Side-chain substitutions in a nanobody designed against ribosomal protein bL12c

A surface that mixes lysines with aliphatic side chains poses an awkward chemical problem: nonpolar groups gain from being shielded from water, whereas the charges beside them are costly to bury. The helical site considered here, on the large ribosomal subunit protein bL12c from Pentapetalae, was of this kind, and the binder was a nanobody (VHH). All structures and changes in binding described below were predictions of a computational model rather than experimental observations.

Target sequence: MGLNRYGPAVSGLGSGSSSSGPGAASADTKAAEEKTIFDVKLDKFDAAAKIKVIKEIRSFTDLGLKEAKELVEKAPAVVKKGVTKDEANSIIEKLKAIGATAVLE

Starting nanobody sequence: EVQLVESGGGLVQPGRSLTLSCAASGFEYPIEYMGWYRQAPGKQRELVAAILEDIRAYADSVKGRFTISRDNAKNSIYLQMNSLRPEDTALYYCAADDDYYPDYEYWGQGTQVTVSS

Here is the predicted structure of the unmutated complex.
């Protein structure tokens, strides 16, 4: 099966290794064990992908279209506050797949 | 049955203009996101321009030369291509996301644009 899903980004299936990367999750465990609330910061994105980035941000925020557009245009900017690490990573992966770079904070 | 039908392609000289059209039919709901992609031989398909409500986005390579527009009453989008260059030669596709089934894109068959002396 070819991967013809150009927009959604998730190679969908290959991540069956589900956070087995406790390595990633545990990278900070010894130093800052308790951080359980994260922010997602949108760093940058391909100019052509701007609208897909706006759509994705509206899927996990309550922002209207205008507000989401302005937020994306102000990148680098925090786009979601107060989420779990798993939630933040999911958002970051979705943004990465549509041509954006986002980081945990 | 959902269909996206592109038209307006052709052979043109450098510096000239073309307008592509894409008519969408068969959708039960208004389509919010539509866009134009292109694929030159031997290259990966790339997003050229997209429109969501009043918001438009363009690839850097076409910004200032191409303009996307939309007629919601006809469920159609258009791509005005000005100052065409040989590197714009490609098969141009219309695409749309289905608001009812997120993450599912629909594609047209494509219309060829060839820019050559």
């Amino acid at each position: 099966m070819g991967l013809n899903r150009y927009g959604p980004a998730v190679s969908g299936l290959g991540s069956g290794s589900s956070s087995s990367g406790p390595g990633a999750a545990s990278a900070d465990t010894k130093a800052a064990e308790e951080k359980t609330i994260f922010d997602v910061k949108l760093d940058k994105f391909d100019a052509a992908a701007k609208i897909k980035v706006i759509k994705e941000i509206r899927s996990f925020t309550d922002l209207g279209l205008k507000e989401a557009k302005e937020l994306v245009e102000k990148a680098p900017a925090v786009v979601k506050k107060g989420v779990t690490k798993d939630e933040a990573n999911s958002i970051i992966e979705k943004l990465k797949a549509i041509g954006a770079t986002a980081v945990l904070e | 049955e959902v269909q996206l039908v592109e038209s307006g392609g052709g052979l043109v000289q450098p510096g000239r203009s073309l307008t592509l059209s894409c008519a969408a039919s068969g959708f039960e709901y208004p389509i919010e996101y539509m866009g134009w992609y292109r694929q030159a031989p031997g290259k990966q398909r790339e997003l050229v321009a997209a429109i969501l409500e009043d918001i438009r986005a363009y690839a850097d390579s076409v910004k200032g030369r191409f303009t996307i527009s939309r007629d919601n009453a006809k469920n159609s989008i258009y791509l005005q291509m000005n100052s065409l260059r040989p590197e714009d030669t490609a098969l141009y596709y219309c695409a749309a996301d289905d608001d009812y089934y997120p993450d599912y894109e629909y594609w047209g068959q494509g219309t060829q644009v060839t820019v050559s002396s």

Residues were numbered sequentially along each chain, without an antibody numbering scheme. Each variant was made from, and compared with, the best design up to that point, called the parent.

The substitution Y58->F, in CDR2, made predicted binding stronger. The starting design had no reliable placement on the target, whereas the variant adopted a pose in which F58 formed a backbone-to-backbone hydrogen bond with target A48. Because this bond did not involve the side chain, it did not explain why removing the tyrosine hydroxyl helped. The variant became the parent.

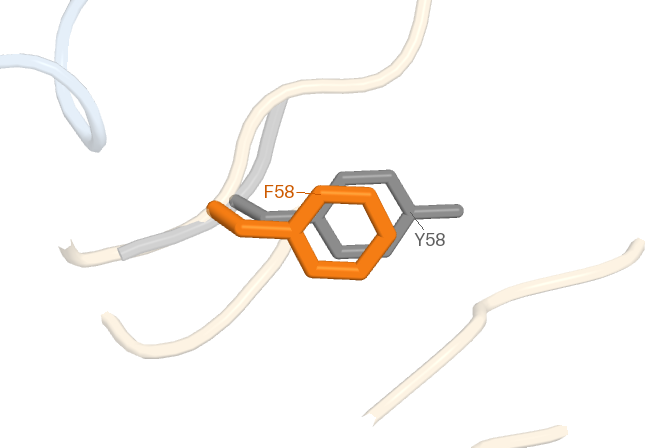
Close-up of Y58->F, with the old side chain in gray and the new one in orange; target residues, blue in the close-ups, are here too distant to be drawn. The close-ups each come from a single predicted structure, whose polar contacts are dashed; the text goes by what most predictions agree on, which may be fewer bonds.

A variant combining L52->R and F58->Y in CDR2 with D103->G in CDR3 was predicted to bind far worse. In the parent, L52 lay against target I51, K55 and L65, F58 held the backbone bond, and D103 had no persistent partner. The variant could not be placed with confidence. An arginine between aliphatic side chains and a lysine was plausibly unfavorable, but the earlier gain at position 58 had also been reversed, and the effects could not be separated.

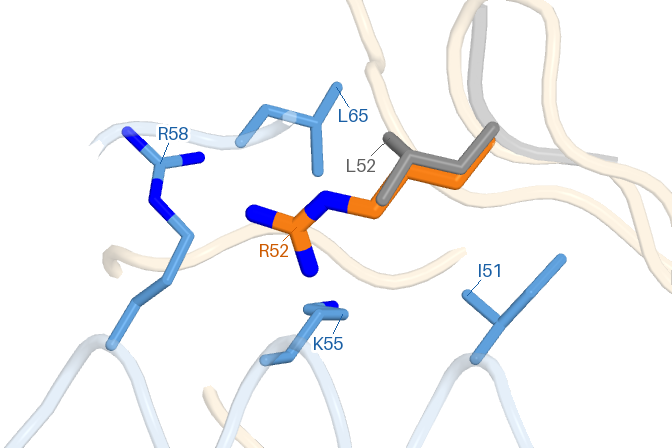
L52->R laid onto the parent's pose, with target I51, K55, R58 and L65.

With Y101->H in CDR3, the modelled interaction was essentially unchanged. Neither tyrosine nor histidine made lasting contact with the target, consistent with a position outside the interface. The parent was retained.

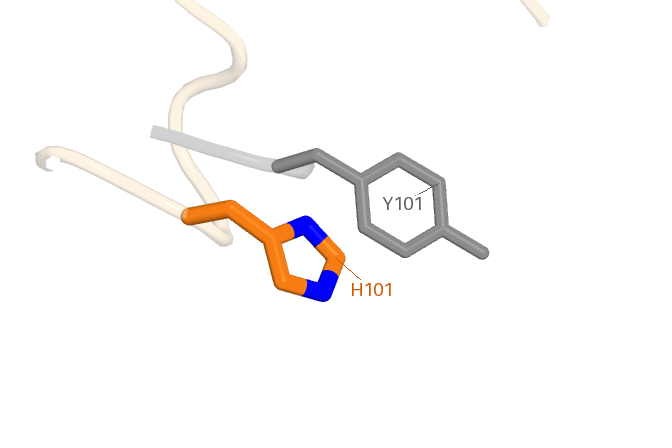
Close-up of Y101->H, with no target residue near enough to be drawn.

After Y33->K in CDR1, predicted binding was much weaker. The tyrosine had rested against target I51, K52 and K55, and with lysine in its place no dependable pose emerged. An aromatic ring can lie along the methylene groups of lysines without a charge conflict, whereas the new positive charge probably repelled them.

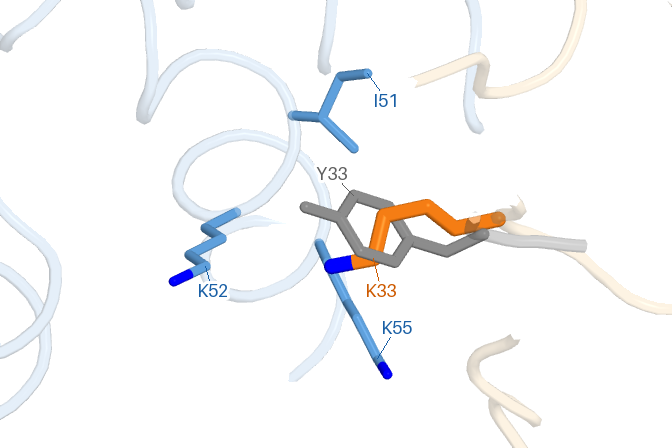
Y33->K, shown with target I51, K52 and K55.

The CDR2 substitution I55->Y caused the modelled interface to deteriorate sharply. Binder I55 had nestled among target I51, I54, L65 and K69, a largely aliphatic patch, and the variant lost its defined binding mode. A long, flat ring ending in a hydroxyl apparently fitted this patch less well than a compact, branched hydrocarbon.

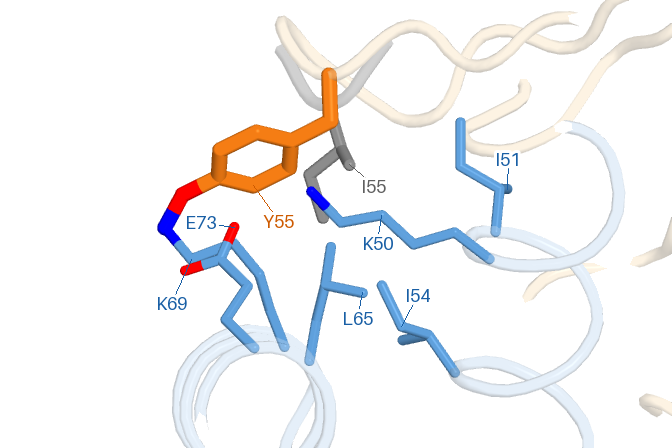
I55->Y, shown with target K50, I51, I54, L65, K69 and E73.

With E32->D in CDR1, the modelled interaction got stronger. The substitution kept the negative charge and shortened the side chain by a methylene group. Neither residue engaged the target consistently in these models, so the contacts left the gain unexplained. The variant, carrying D32 and F58, became the parent.

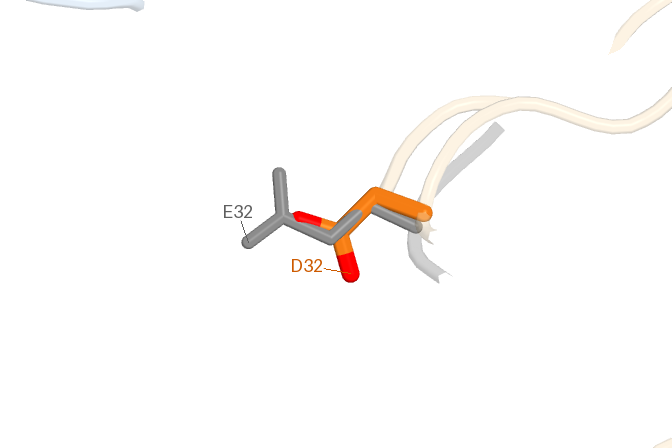
Close-up of E32->D, with no target residue within drawing range.

Together, the binder's CDR2 substitutions I51->S, E53->Y and I55->L made predicted binding far weaker. Binder I51 had only grazed the target's own I51, while E53 had leaned on target L65, and I55 on target I51, L65 and K69. No convincing pose remained. The variant had made a nonpolar position polar, removed an acid near a lysine-rich surface and moved the branch point of a packing residue, any of which could have contributed.

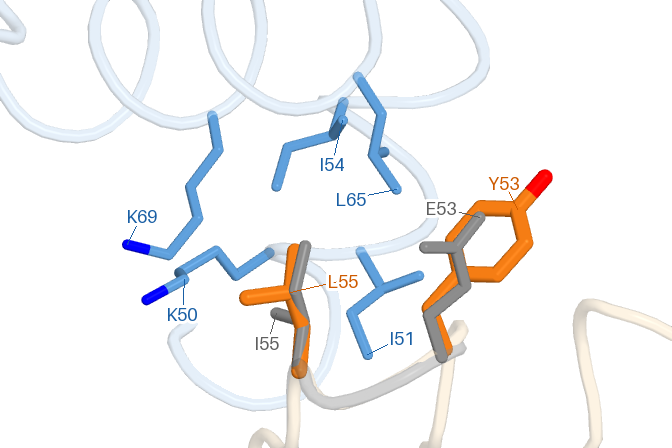
I55->L and E53->Y laid onto the parent's pose, with target K50, I51, I54, L65 and K69.

The variant bearing A57->H, F58->M and A59->F, at consecutive CDR2 positions, was predicted to bind much worse. Binder A57 had sat against target I51, F58 had made the backbone bond to target A48, and A59 had brushed that same alanine. The variant's position on the target was uncertain. Enlarging both flanking alanines may have kept this stretch of backbone away from the helix, although a contribution from the methionine could not be excluded.

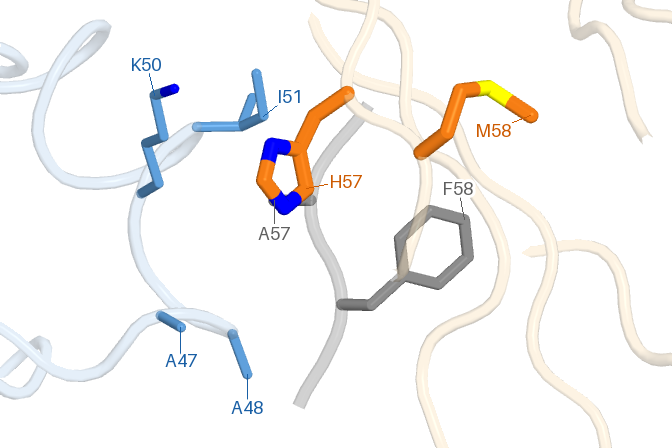
A57->H and F58->M, shown with target A47, A48, K50 and I51.

When E28->T and Y33->A in CDR1 were combined with Y101->H in CDR3, the modelled interface improved. Positions 28 and 101 had no stable target contact before or after. Where Y33 had lain against target I51, K52 and K55, A33 only skimmed I51 and K55, and the surrounding contacts reorganized. Binder D32 gained a salt bridge to target K55, and in the framework Y37 gained a hydrogen bond to target K52 while L47 came to lie against that lysine. Binder D97 and E105 lost their salt bridges to K52.

Removing the ring may have let the two lysines reach new partners. That remained an inference, because Y33->A and E28->T were not examined alone, and Y101->H had been neutral only in an earlier parent. All three substitutions were carried forward in the new parent.

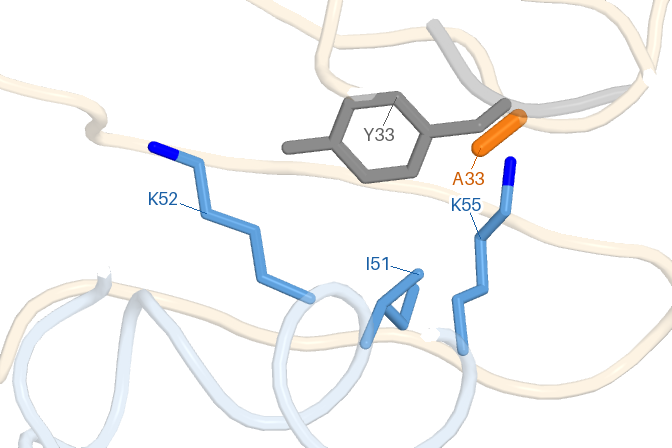
Y33->A, shown with target I51, K52 and K55.

For A57->T and A59->L in CDR2, together with Y104->Q in CDR3, predicted binding was much weaker. The nanobody shifted on the target, and its residue 57 now met target K50 instead of I51. Position 59 gave up its light contact with target A48, and glutamine did not reproduce the packing of Y104 against target K52. Binder E105 regained a salt bridge to K52, but I55 lost contact with target I54 and the backbone bond between F58 and target A48 disappeared. The added ion pair evidently did not offset these losses, and the parent was kept.

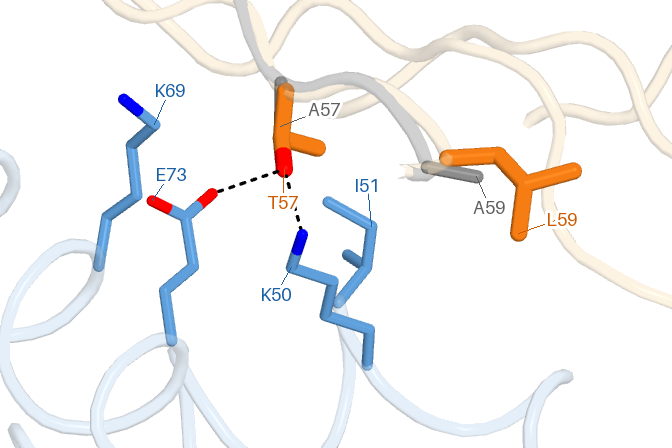
A57->T and A59->L, with the parent laid onto the new pose beside target K50, I51, K69 and E73.

The single CDR2 substitution A57->Y made the modelled interaction far weaker. The alanine methyl group had fitted against target I51, and the tyrosine variant found no well-defined pose. This suggested that the two proteins approached too closely here to admit a ring.

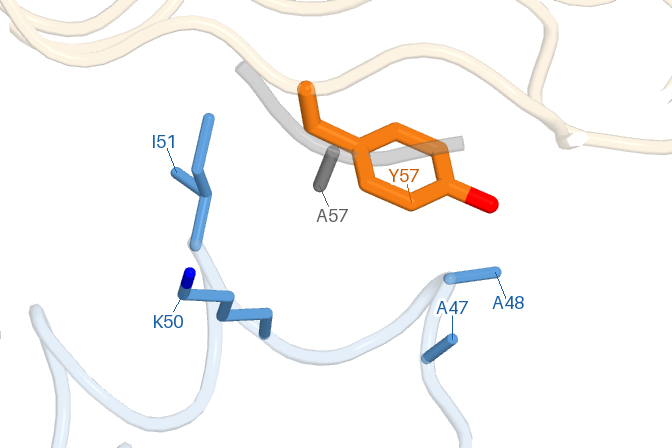
A57->Y, shown with target A47, A48, K50 and I51.

With R56->Y and A59->I in CDR2 and D97->Y in CDR3, the nanobody was predicted to bind far worse. Binder R56 had made only marginal contact with target K50 and I51, as had A59 with target A48, but D97 in this parent formed a salt bridge with target K55. The variant could not be positioned reliably. Loss of that charge pair was a plausible cause, as was added bulk at the edge of the interface.

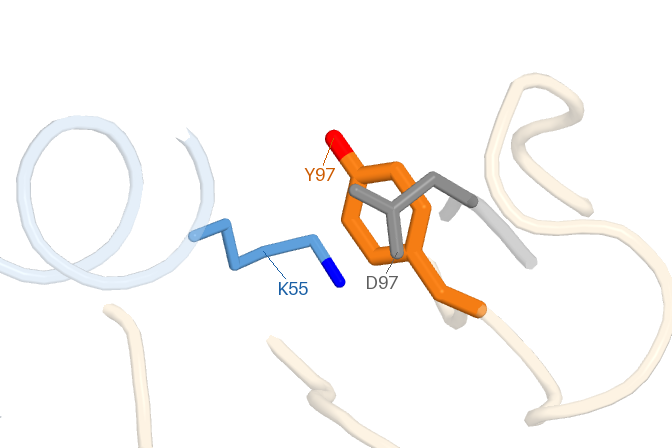
D97->Y, shown with target K55.

Following L52->V, R56->S and A59->I, all in CDR2, the modelled interface deteriorated greatly. No trustworthy pose replaced that of the parent, in which L52 spanned target I51, K55 and L65 while R56 and A59 were peripheral. Valine may have been too short to cover the same surface, although this variant did not isolate its effect.

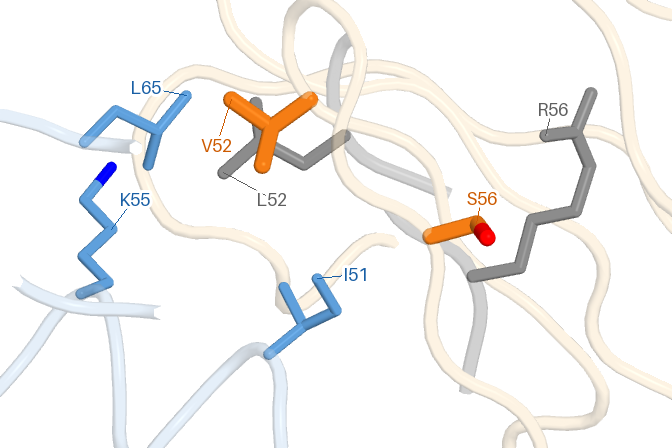
L52->V and R56->S, shown with target I51, K55 and L65.

On its own, L52->I in CDR2 left predicted binding much weaker. Leucine's fit against target I51, K55 and L65 gave way to an uncertain placement. The two isomers are alike in size and hydrophobicity, but isoleucine branches closer to the backbone, so the position appeared to depend on shape as well as nonpolar character.

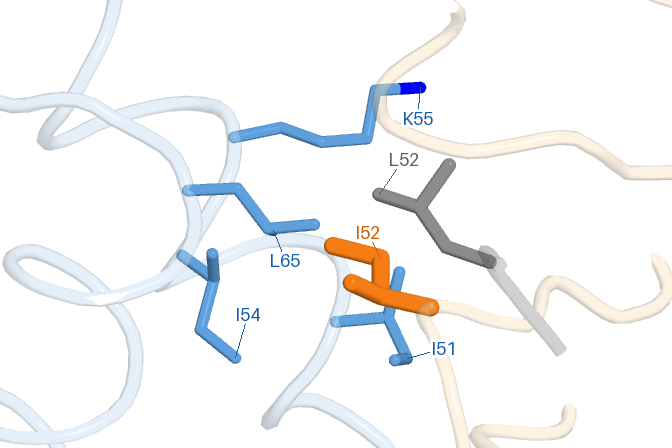
L52->I, shown with target I51, I54, K55 and L65.

The modelled interaction of the CDR2 variant I55->S was far weaker than the parent's. Isoleucine had covered target I51, I54, L65 and K69, and the variant had no clear binding mode. A small, polar serine presumably could not shield this nonpolar patch from water.

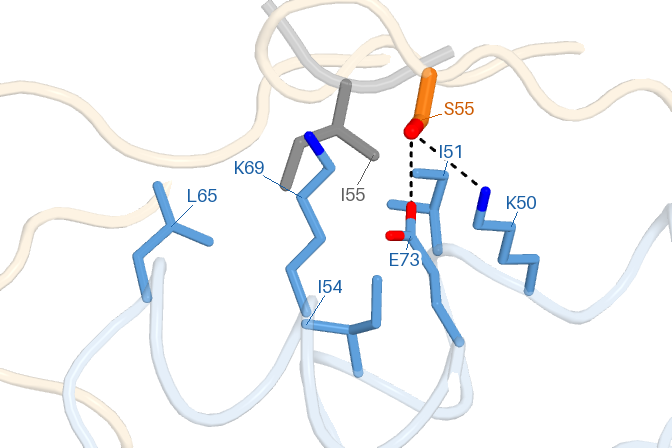
I55->S, shown with target K50, I51, I54, L65, K69 and E73.

The variant I55->W, at the same position, was predicted to bind much worse. Tryptophan offered ample nonpolar surface, yet no secure pose took the place of isoleucine's packing against target I51, I54, L65 and K69. Taken with the tyrosine, serine and leucine-containing variants, this pointed to a need for a side chain of a particular size and shape.

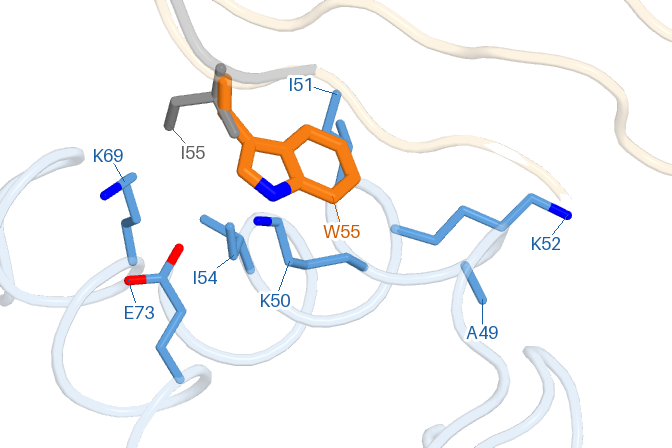
I55->W laid onto the parent's pose, with target residues including K50, I51, I54, K69 and E73.

With A57->M in CDR2, the modelled interface deteriorated severely. Alanine's close contact with target I51 was replaced by a poorly defined arrangement, even though methionine is nonpolar and flexible. Limited space was the simplest reading, and it also fitted the variants with histidine, threonine or tyrosine at this position.

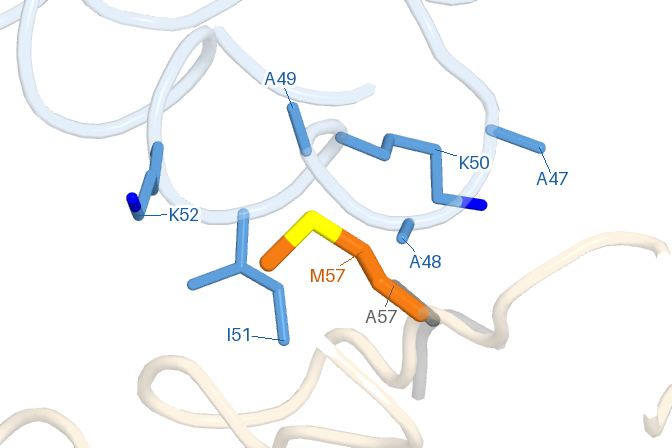
A57->M laid onto the parent's pose, with target A47, A48, A49, K50, I51 and K52.

Combining D32->T in CDR1, A59->G in CDR2 and D97->H in CDR3 made predicted binding far weaker. Both aspartates had formed salt bridges with target K55, and A59 had lightly touched target A48. The variant lacked a reliable pose. Depriving K55 of both acidic partners was a likely explanation, although glycine could also have loosened the CDR2 backbone.

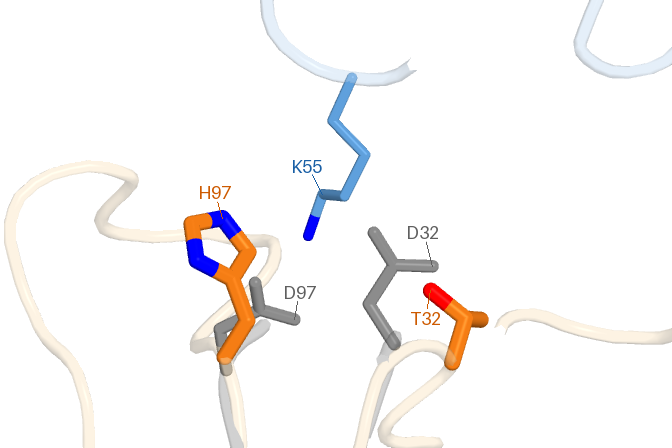
D97->H and D32->T laid onto the parent's pose, with target K55.

The best design overall carried E28->T, E32->D, Y33->A, Y58->F and Y101->H. It was predicted to bind far better than the starting nanobody, although confidence in its modelled interface was only moderate.

Final nanobody sequence: EVQLVESGGGLVQPGRSLTLSCAASGFTYPIDAMGWYRQAPGKQRELVAAILEDIRAFADSVKGRFTISRDNAKNSIYLQMNSLRPEDTALYYCAADDDYHPDYEYWGQGTQVTVSS

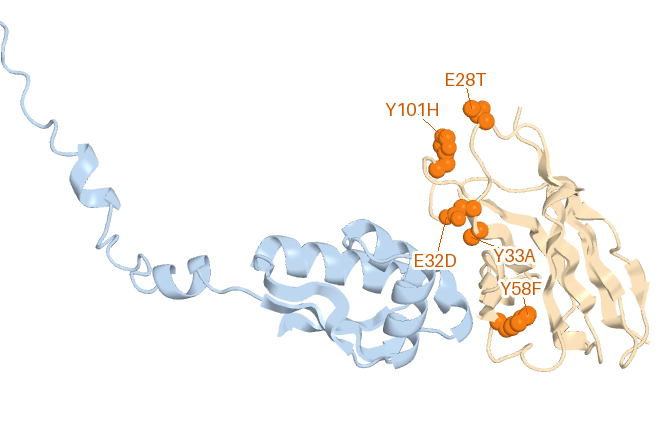
The whole final complex, with the target in pale blue, the binder in pale orange and the side chains that differ from the start as orange spheres.

Against this target, the predictions favored a closely fitted aliphatic core in CDR2. Binder L52 and I55 together covered target I51, I54 and L65 and the neighboring K55 and K69, while E53 lay against target L65 and the small A57 against target I51. Phenylalanine was preferred to tyrosine at position 58, whose backbone bonded to target A48.

Around that core, the predictions favored acidic and aromatic partners for the target's lysines. Binder D32 and D97 paired with K55, while K52 received a salt bridge from binder D103, a hydrogen bond from Y37 and packing from L47 and Y104. Alanine at binder position 33 was compatible with this arrangement. The clearest changes to avoid were a lysine at position 33, a larger residue at 57, an aromatic or small polar residue at 55, and even an isomer of leucine at 52. Removing the acids that paired with K55 was also disfavored, though it was examined only alongside other substitutions.